The target is the nucleoid occlusion factor SlmA from Micrococcales.

Target sequence: MTTAATAKRGPYAPTRKRREAIAAAVLELVDEIGHECVTTALVSKRSGVGETTVLYHFPTKDHLLVAALERIEDTQAEESGAYEEDTILDAEAFGALATVDLDDRRNRLFLMLRGQAATPDHPAAAHFAQRTARQIDLFARLIVHSQRVGRAHPGLDPVTTARQVIAVWDGLTQVWMSDPTFDVAPVLIDAIQRLTGQNLMEIQAMLSATSNSLRS

Starting binder sequence: SDSSDSLVDLILEFFDRSVERGDSEAFIAVFSFAMNFQPRPGDDDDDDEEDAAEQLRDLMRGFGFDVD

Computed backbone of the complex, before any changes:
């Protein structure tokens, strides 16, 4: 480990490579045996990194599991751009891009850490706070654009509406995992239309068209 | 502002096309894509959102949409 040149900023490249190797090992173990069975000792063996060094970088099992989740998300961002034009989307590829499957060990890891993120000072708390901030930013921009083109009510606060839309998605996907007998899409679409005021604006457009017709 | 408009336009376009086509799986995939979007470490400009826009086009192509 080189110390002098990087004391002022960011981790050293060897430190980042080591943390990445540890995270990769955790993810392999999650895929093979589930997050419930992961231990620091198994991570040490799989990564080839001494157990004391693993604990230095990741003081608890939950820190290791958050690192695996972050690696899943980084890998998904990179792999999504790799689809070929003639690739047929099958169930396995769809599962990597779409909603949670309860039989998937990666999805069980996500759900467990999401639940734990509400605990103060839990290692997942910062991860999910940053995730929520990114989601609010993107969805507020979607709402603002929809307002500009007349597809969301102009009186809505975009950030508040974004929070509501995100909450509906989070709640619906969690309920669906416990009861996979309903179709999420029409429920979500209906909720979005209500939250964005689209149904109210459709009524207003109908009343305006009726008034114009009566005058002509 | 400008880079966000490009990705935002595509997300909204594919939401609309998924609903018009009655393709619930495509709609959920677009929504999940938006929920899971994150810039890569070290990138914080138009390149991340242009990469994401191309990823979204690839996703929709897999659902049988004609993409530009």
């Amino acid at each position: 480990m080189t110390t002098a040149a990087t004391a002022k900023r960011g981790p050293y490249a060897p430190t980042r490579k080591r943390r990445e190797a540890i995270a990769a090992a955790v993810l392999e173990l999650v895929d093979e045996i589930g997050h419930e069975c992961v231990t620091t000792a198994l991570v040490s063996k799989r990564s080839g990194v001494g157990e004391t060094t693993v604990l230095y970088h990741f003081p608890t099992k939950d820190h290791l599991l958050v690192a695996a989740l972050e690696r899943i998300e980084d890998t998904q961002a990179e792999e999504s751009g790799a689809y070929e034009e003639d690739t047929i989307l099958d169930a396995e590829a769809f599962g990597a891009l779409a909603t949670v499957d309860l039989d998937d060990r990666r999805n069980r890891l996500f759900l467990m850490l999401r639940g734990q993120a509400a605990t103060p000072d839990h290692p997942a708390a910062a991860h999910f706070a940053q995730r929520t901030a990114r989601q609010i930013d993107l969805f507020a921009r979607l709402i603002v654009h929809s307002q500009r083109v007349g597809r969301a009510h102009p009186g809505l606060d975009p950030v508040t509406t974004a929070r509501q839309v995100i909450a509906v998605w989070d709640g619906l996907t969690q309920v669906w995992m416990s009861d996979p007998t309903f179709d999420v899409a029409p429920v979500l679409i209906d909720a979005i239309q209500r939250l964005t005021g689209q149904n109210l604006m459709e009524i207003q457009a109908m009343l305006s068209a009726t008034s114009n017709s009566l005058r002509s | 502002s400008d880079s966000s408009d490009s990705l935002v336009d595509l997300i909204l376009e594919f939401f609309d096309r998924s609903v018009e086509r009655g393709d619930s799986e495509a709609f959920i995939a677009v929504f999940s894509f938006a929920m899971n979007f994150q810039p890569r470490p070290g990138d914080d400009d138009d390149d991340d959102e242009e990469d994401a826009a191309e990823q979204l086009r690839d996703l929709m192509r897999g659902f049988g949409f004609d993409v530009d």

Every structure and outcome here is a computed prediction, not a laboratory measurement.

The first round makes three replacements in the binder's second helix: E25A, I28V and F31K. The variant is predicted to bind far worse than the starting design, and cannot be placed reliably on the target. F31 originally sits among the target's F139, V165, W169, L188 and I192, with I28 nearby against W169, V184 and A185. Burying a charged lysine there is probably costly, though the replacements are not tested separately.

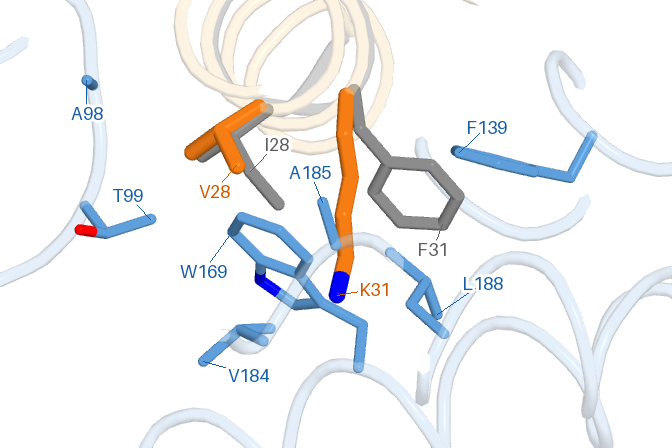
F31K and I28V on the earlier pose near target F139, W169 and L188, with old side chains gray, new ones orange and target residues blue. Only one of the repeated predictions is pictured each time, with dashes for its possible hydrogen bonds; the description keeps to bonds found in a majority of the models.

After S4E, Q38A and E49L, the binder is expected to lose affinity relative to the current lead, still the starting design. E4 gains a salt bridge to the target's R141, while L49 loses one. A38 trades glutamine's hydrogen bonds to target R134 and the E73 backbone for contact with L138. Which change does the damage is unclear.

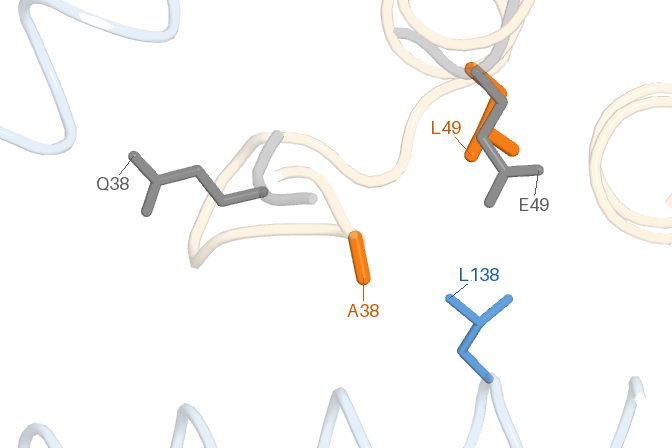
Q38A and E49L with target L138, the old binder overlaid on the new pose.

With F31W alone, predicted affinity falls. Tryptophan reaches the same hydrophobic target residues as phenylalanine, but the binder's S32 loses contact with target W169. The pocket may have little room for a larger ring.

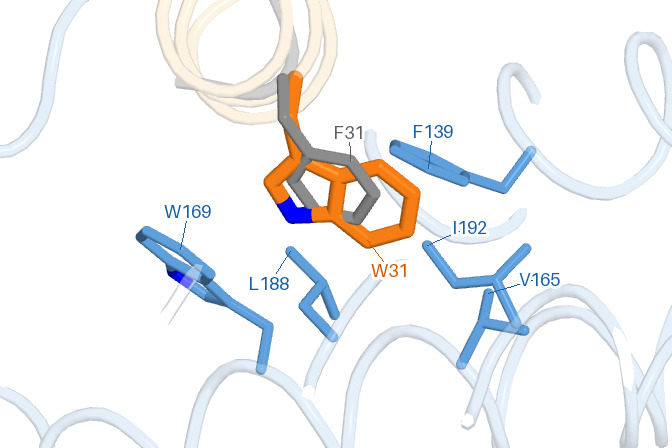
F31W among target F139, V165, W169, L188 and I192.

For A34G with Q55H, the binding outlook is likely positive. Glycine only grazes the target's F139, where alanine rested. In the third helix, H55 hydrogen bonds to the target backbone at S80, whereas glutamine used A77. The binder's F27 also reaches target I192, perhaps because the second helix settles more closely. Neither replacement can be credited alone, and both enter the current lead.

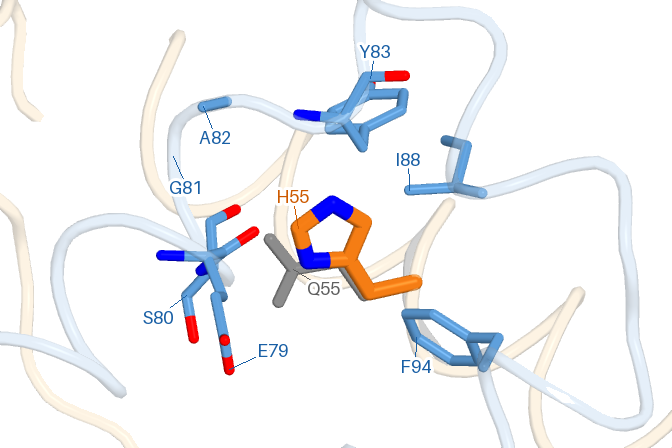
Q55H near target S80, Y83 and F94, the old binder overlaid on the new pose.

The predicted affinity with D16P trails that of the current lead. The first-helix aspartate forms a salt bridge with the target's R151, which proline merely brushes. Losing the charge pair is a likely cause, and proline also tends to disrupt helices.

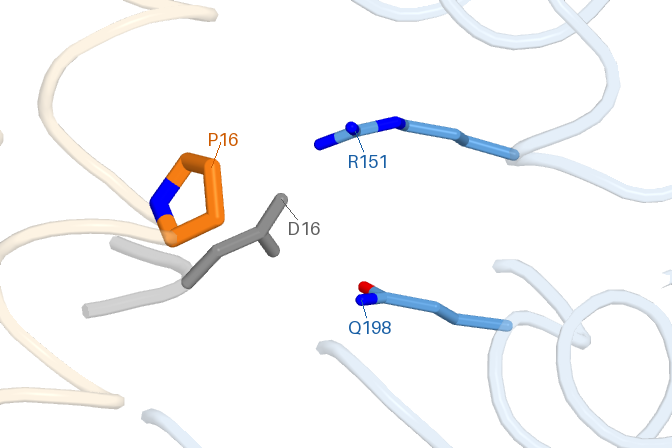
D16P beside target R151 and Q198.

The next round combines M35Q, F37Y and R61E, and predicted binding is greatly weakened, with no dependable pose. In the lead, M35 lies against the target's Q135, F139, I166 and W169, F37 meets L138, and R61 has no lasting partner. A polar amide in methionine's largely oily site is a plausible culprit.

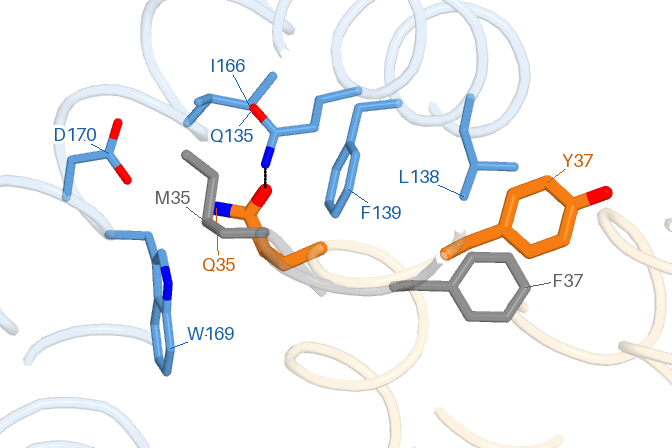
M35Q and F37Y near target Q135, L138, F139, I166 and W169.

The V8A and D9K variant is predicted to bind worse. On the first helix, the smaller A8 keeps the target's R141 and L142 but no longer reaches H145. K9 leans on that histidine without the hydrogen bond aspartate made. The binder's Q38 also loses its hydrogen bond to target R134, and a new backbone bond from binder S4 to R141 apparently does not compensate.

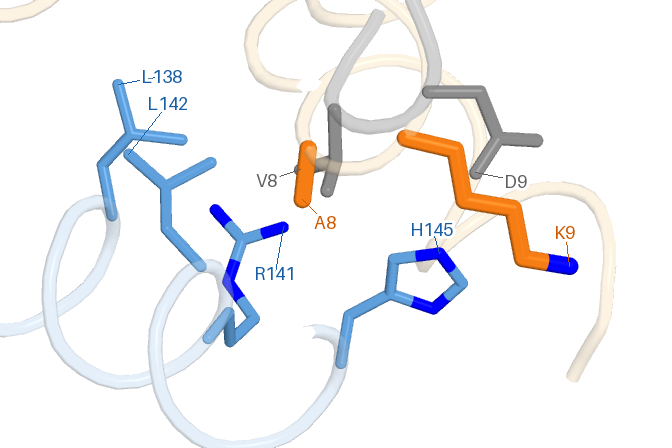
V8A and D9K beside target L138, R141, L142 and H145.

After Q38A on its own, the binder is expected to gain affinity over the current lead. Glutamine contacts the target's A77 and hydrogen bonds to R134. Alanine nestles against R134 and L138, bonding to R134 through its backbone. The pose shifts, bringing binder I28 to target F94 and binder P41 to target D137. A small side chain seems to allow a better seat, so the earlier loss with Q38A may reflect its companions or the different background. Q38A is carried forward.

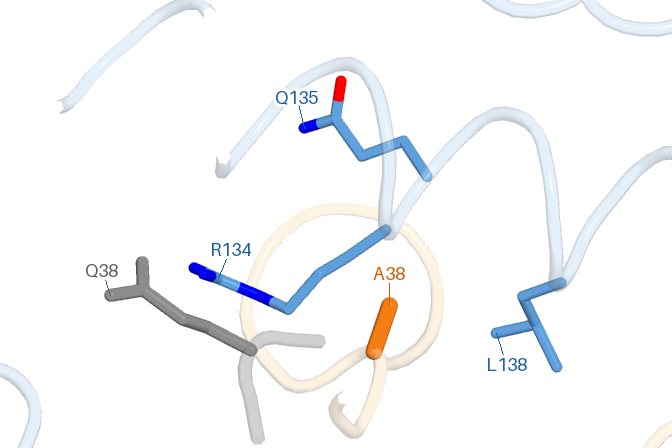
Q38A near target R134, Q135 and L138, the old binder overlaid on the new pose.

With D16R and E25V, modelled affinity falls. V25 finds the target's T87 and L89, in a loop that glutamate only skimmed. R16, however, loses the salt bridge to target R151, and binder A38 loses its backbone bond to R134. As with D16P, removing the acid opposite R151 probably hurts.

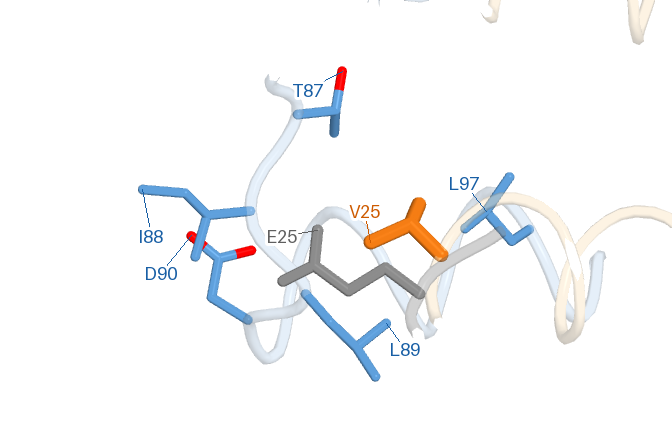
E25V beside target T87, I88, L89 and D90.

For L12A, the outlook for binding is likely negative. Leucine spans the target's L142 and H145, while alanine reaches only H145. The pose shifts, and binder A38 loses its backbone bond to target R134 and its contact with L138. In this background, the lost hydrophobic contact seems to go uncompensated.

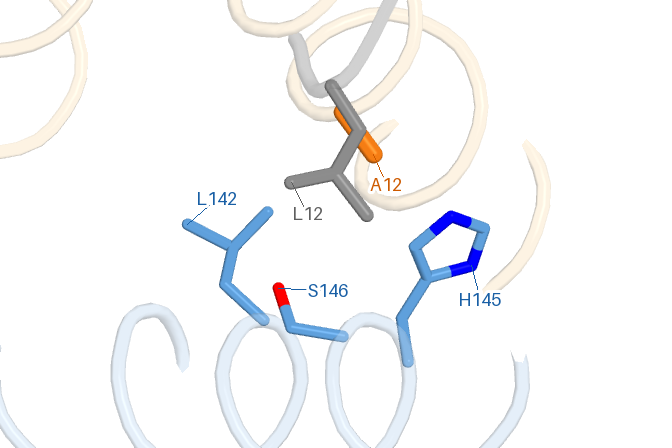
L12A near target L142, H145 and S146.

The affinity predicted for F31Y with M35F falls far short of the current lead's, and no trustworthy pose emerges. Both original side chains meet the target's F139 and W169. Tyrosine adds a hydroxyl to this nonpolar site, and phenylalanine swaps a flexible chain for a rigid ring. Either could spoil the fit.

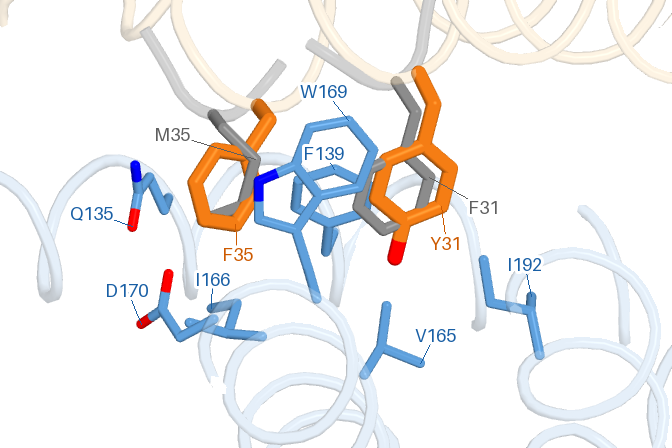
M35F and F31Y among target F139, V165, I166, W169 and I192.

With E25L, F27M and N36Q together, the prediction is much weaker binding, again without a reliable placement. In the lead, F27 covers the target's I189 and I192, and N36 hydrogen bonds to R131 and the L97 backbone. Even these fairly conservative swaps may upset the geometry, but their effects cannot be separated from that of E25L.

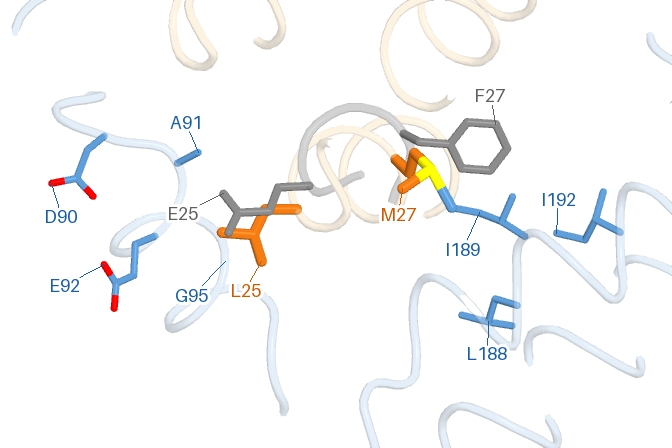
E25L and F27M with target D90, L188, I189 and I192.

The F27Y, I28T and S32Q variant is predicted to bind far worse. Y27 moves from the target's I192 toward L188. T28 keeps W169 but loses F94, A185 and L188, and Q32 lacks serine's hydrogen bond to the L97 backbone. Together, the replacements appear to make this face too polar and loosen its fit.

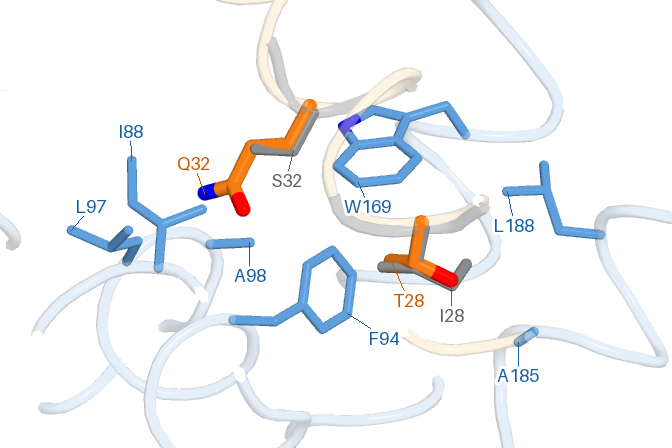
I28T and S32Q near target F94, L97, W169, A185 and L188.

After D9S, S24A and P39D, the binder is expected to suffer a large loss in affinity. All three positions make only glancing contact before and after, so the contacts do little to explain the size of the drop. D39 does come near the target's acidic E73 as well as R134, and binder A38 loses target L138.

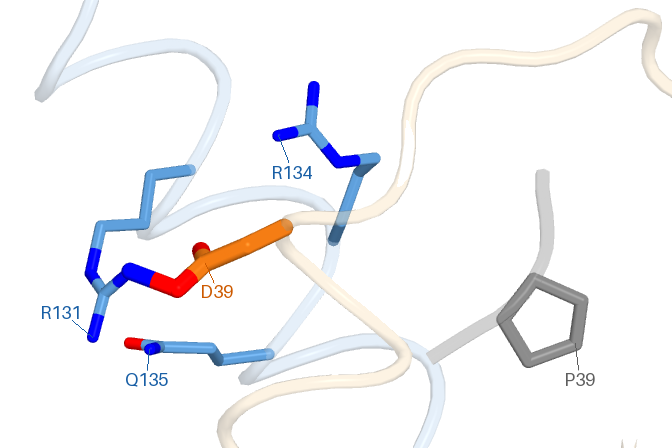
P39D near target R131, R134 and Q135, the old binder overlaid on the new pose.

With S32I, H55Q and F63R, predicted affinity falls sharply. I32 cannot make serine's hydrogen bond to the target's L97 backbone, Q55 gives up histidine's hydrogen bond to Y83, and R63 leaves L89, where phenylalanine rested. The pose shifts, and any of these losses could contribute.

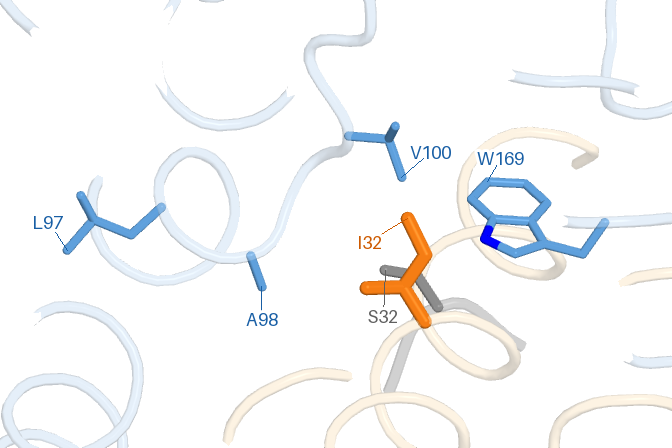
S32I beside target L97, A98, V100 and W169.

P39A alone has a likely negative binding outlook. Proline is scarcely in contact with the target's R134, whereas alanine bonds to it through the backbone and rests against R131. But the pose shifts, separating binder F31 from target L188 and breaking binder N36's hydrogen bond to R131. Here the local gains seem not to cover the costs.

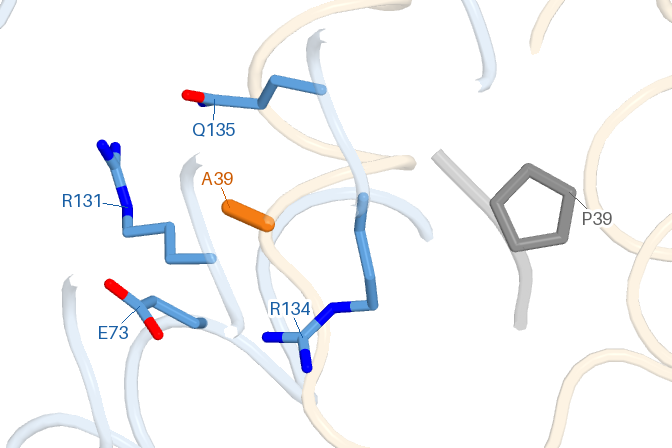
P39A near target E73, R131, R134 and Q135, the old binder overlaid on the new pose.

The predicted affinity with L12A, E25V and P39A together exceeds that of the current lead. A12 again gives up the target's L142, V25 settles against L89, and A39 engages R131 and R134. In the shifted pose, the binder's R40 adds a backbone bond to R134. L12A and P39A each lose alone, and E25V loses alongside D16R, so the gain seems to depend on the combination, though the contacts do not fully explain it. All three are carried forward.

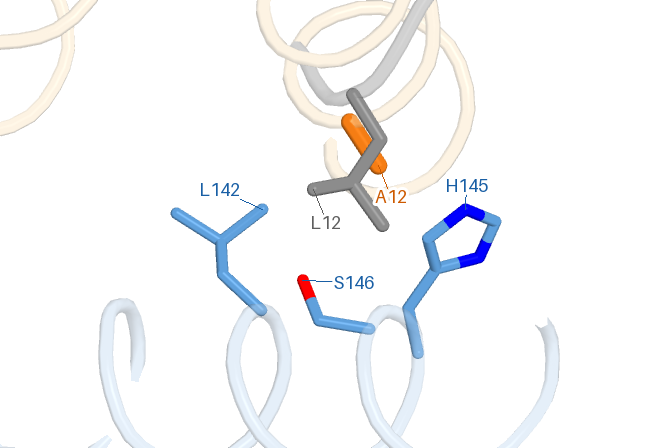
L12A with target L142, H145 and S146.

For A29R, S32L and A38D, predicted binding is much weaker than the current lead's. R29 gains a salt bridge to the target's D101, and D38 gains one to R134 but sits near the like-charged D74. L32 loses the hydrogen bond to the L97 backbone. As the pose shifts, binder I28 leaves target W169, and binder A39 loses its hold on R131 and R134. The new charge pairs apparently cannot offset the disturbed fit.

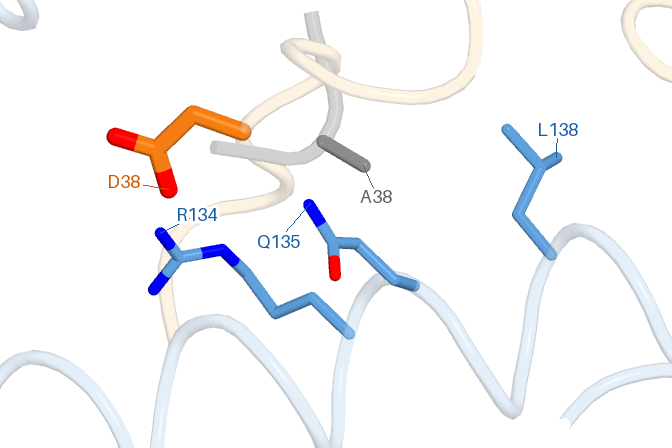
A38D near target R134, Q135 and L138.

The best design overall comes from round 17 and carries L12A, E25V, A34G, Q38A, P39A and Q55H. It has a confidently modelled interface and is predicted to bind far better than the starting design.

Final binder sequence: SDSSDSLVDLIAEFFDRSVERGDSVAFIAVFSFGMNFAARPGDDDDDDEEDAAEHLRDLMRGFGFDVD

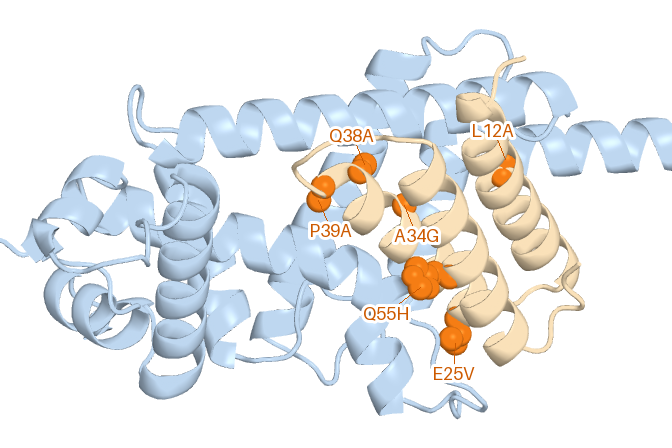
The final complex, with the target pale blue, the binder pale orange and side chains that differ from the start as orange spheres.

The predictions favor a second helix that presents F27, I28, F31 and M35 to the target's hydrophobic surface around F139, W169 and I192. Size appears to matter as well as oiliness, since even tryptophan at 31 does worse than phenylalanine. They also favor serine at 32, which can bond to the target's L97 backbone. Every larger residue tried there loses that bond and fares badly, though always alongside other replacements.

Where that helix ends, the predictions favor alanine at 38 and, in the right combination, at 39, with the binder's backbone bonding to target R134. On the first helix, they favor an acid at 16 opposite target R151, and nonpolar V8 and I11 against target L142. G34, H55, V25 and A12 are supported only as parts of combinations.

The changes to avoid, by these predictions, are polar or oversized side chains in the hydrophobic center, loss of the acid at 16, and probably acids at 38 or 39, near the target's E73 and D74.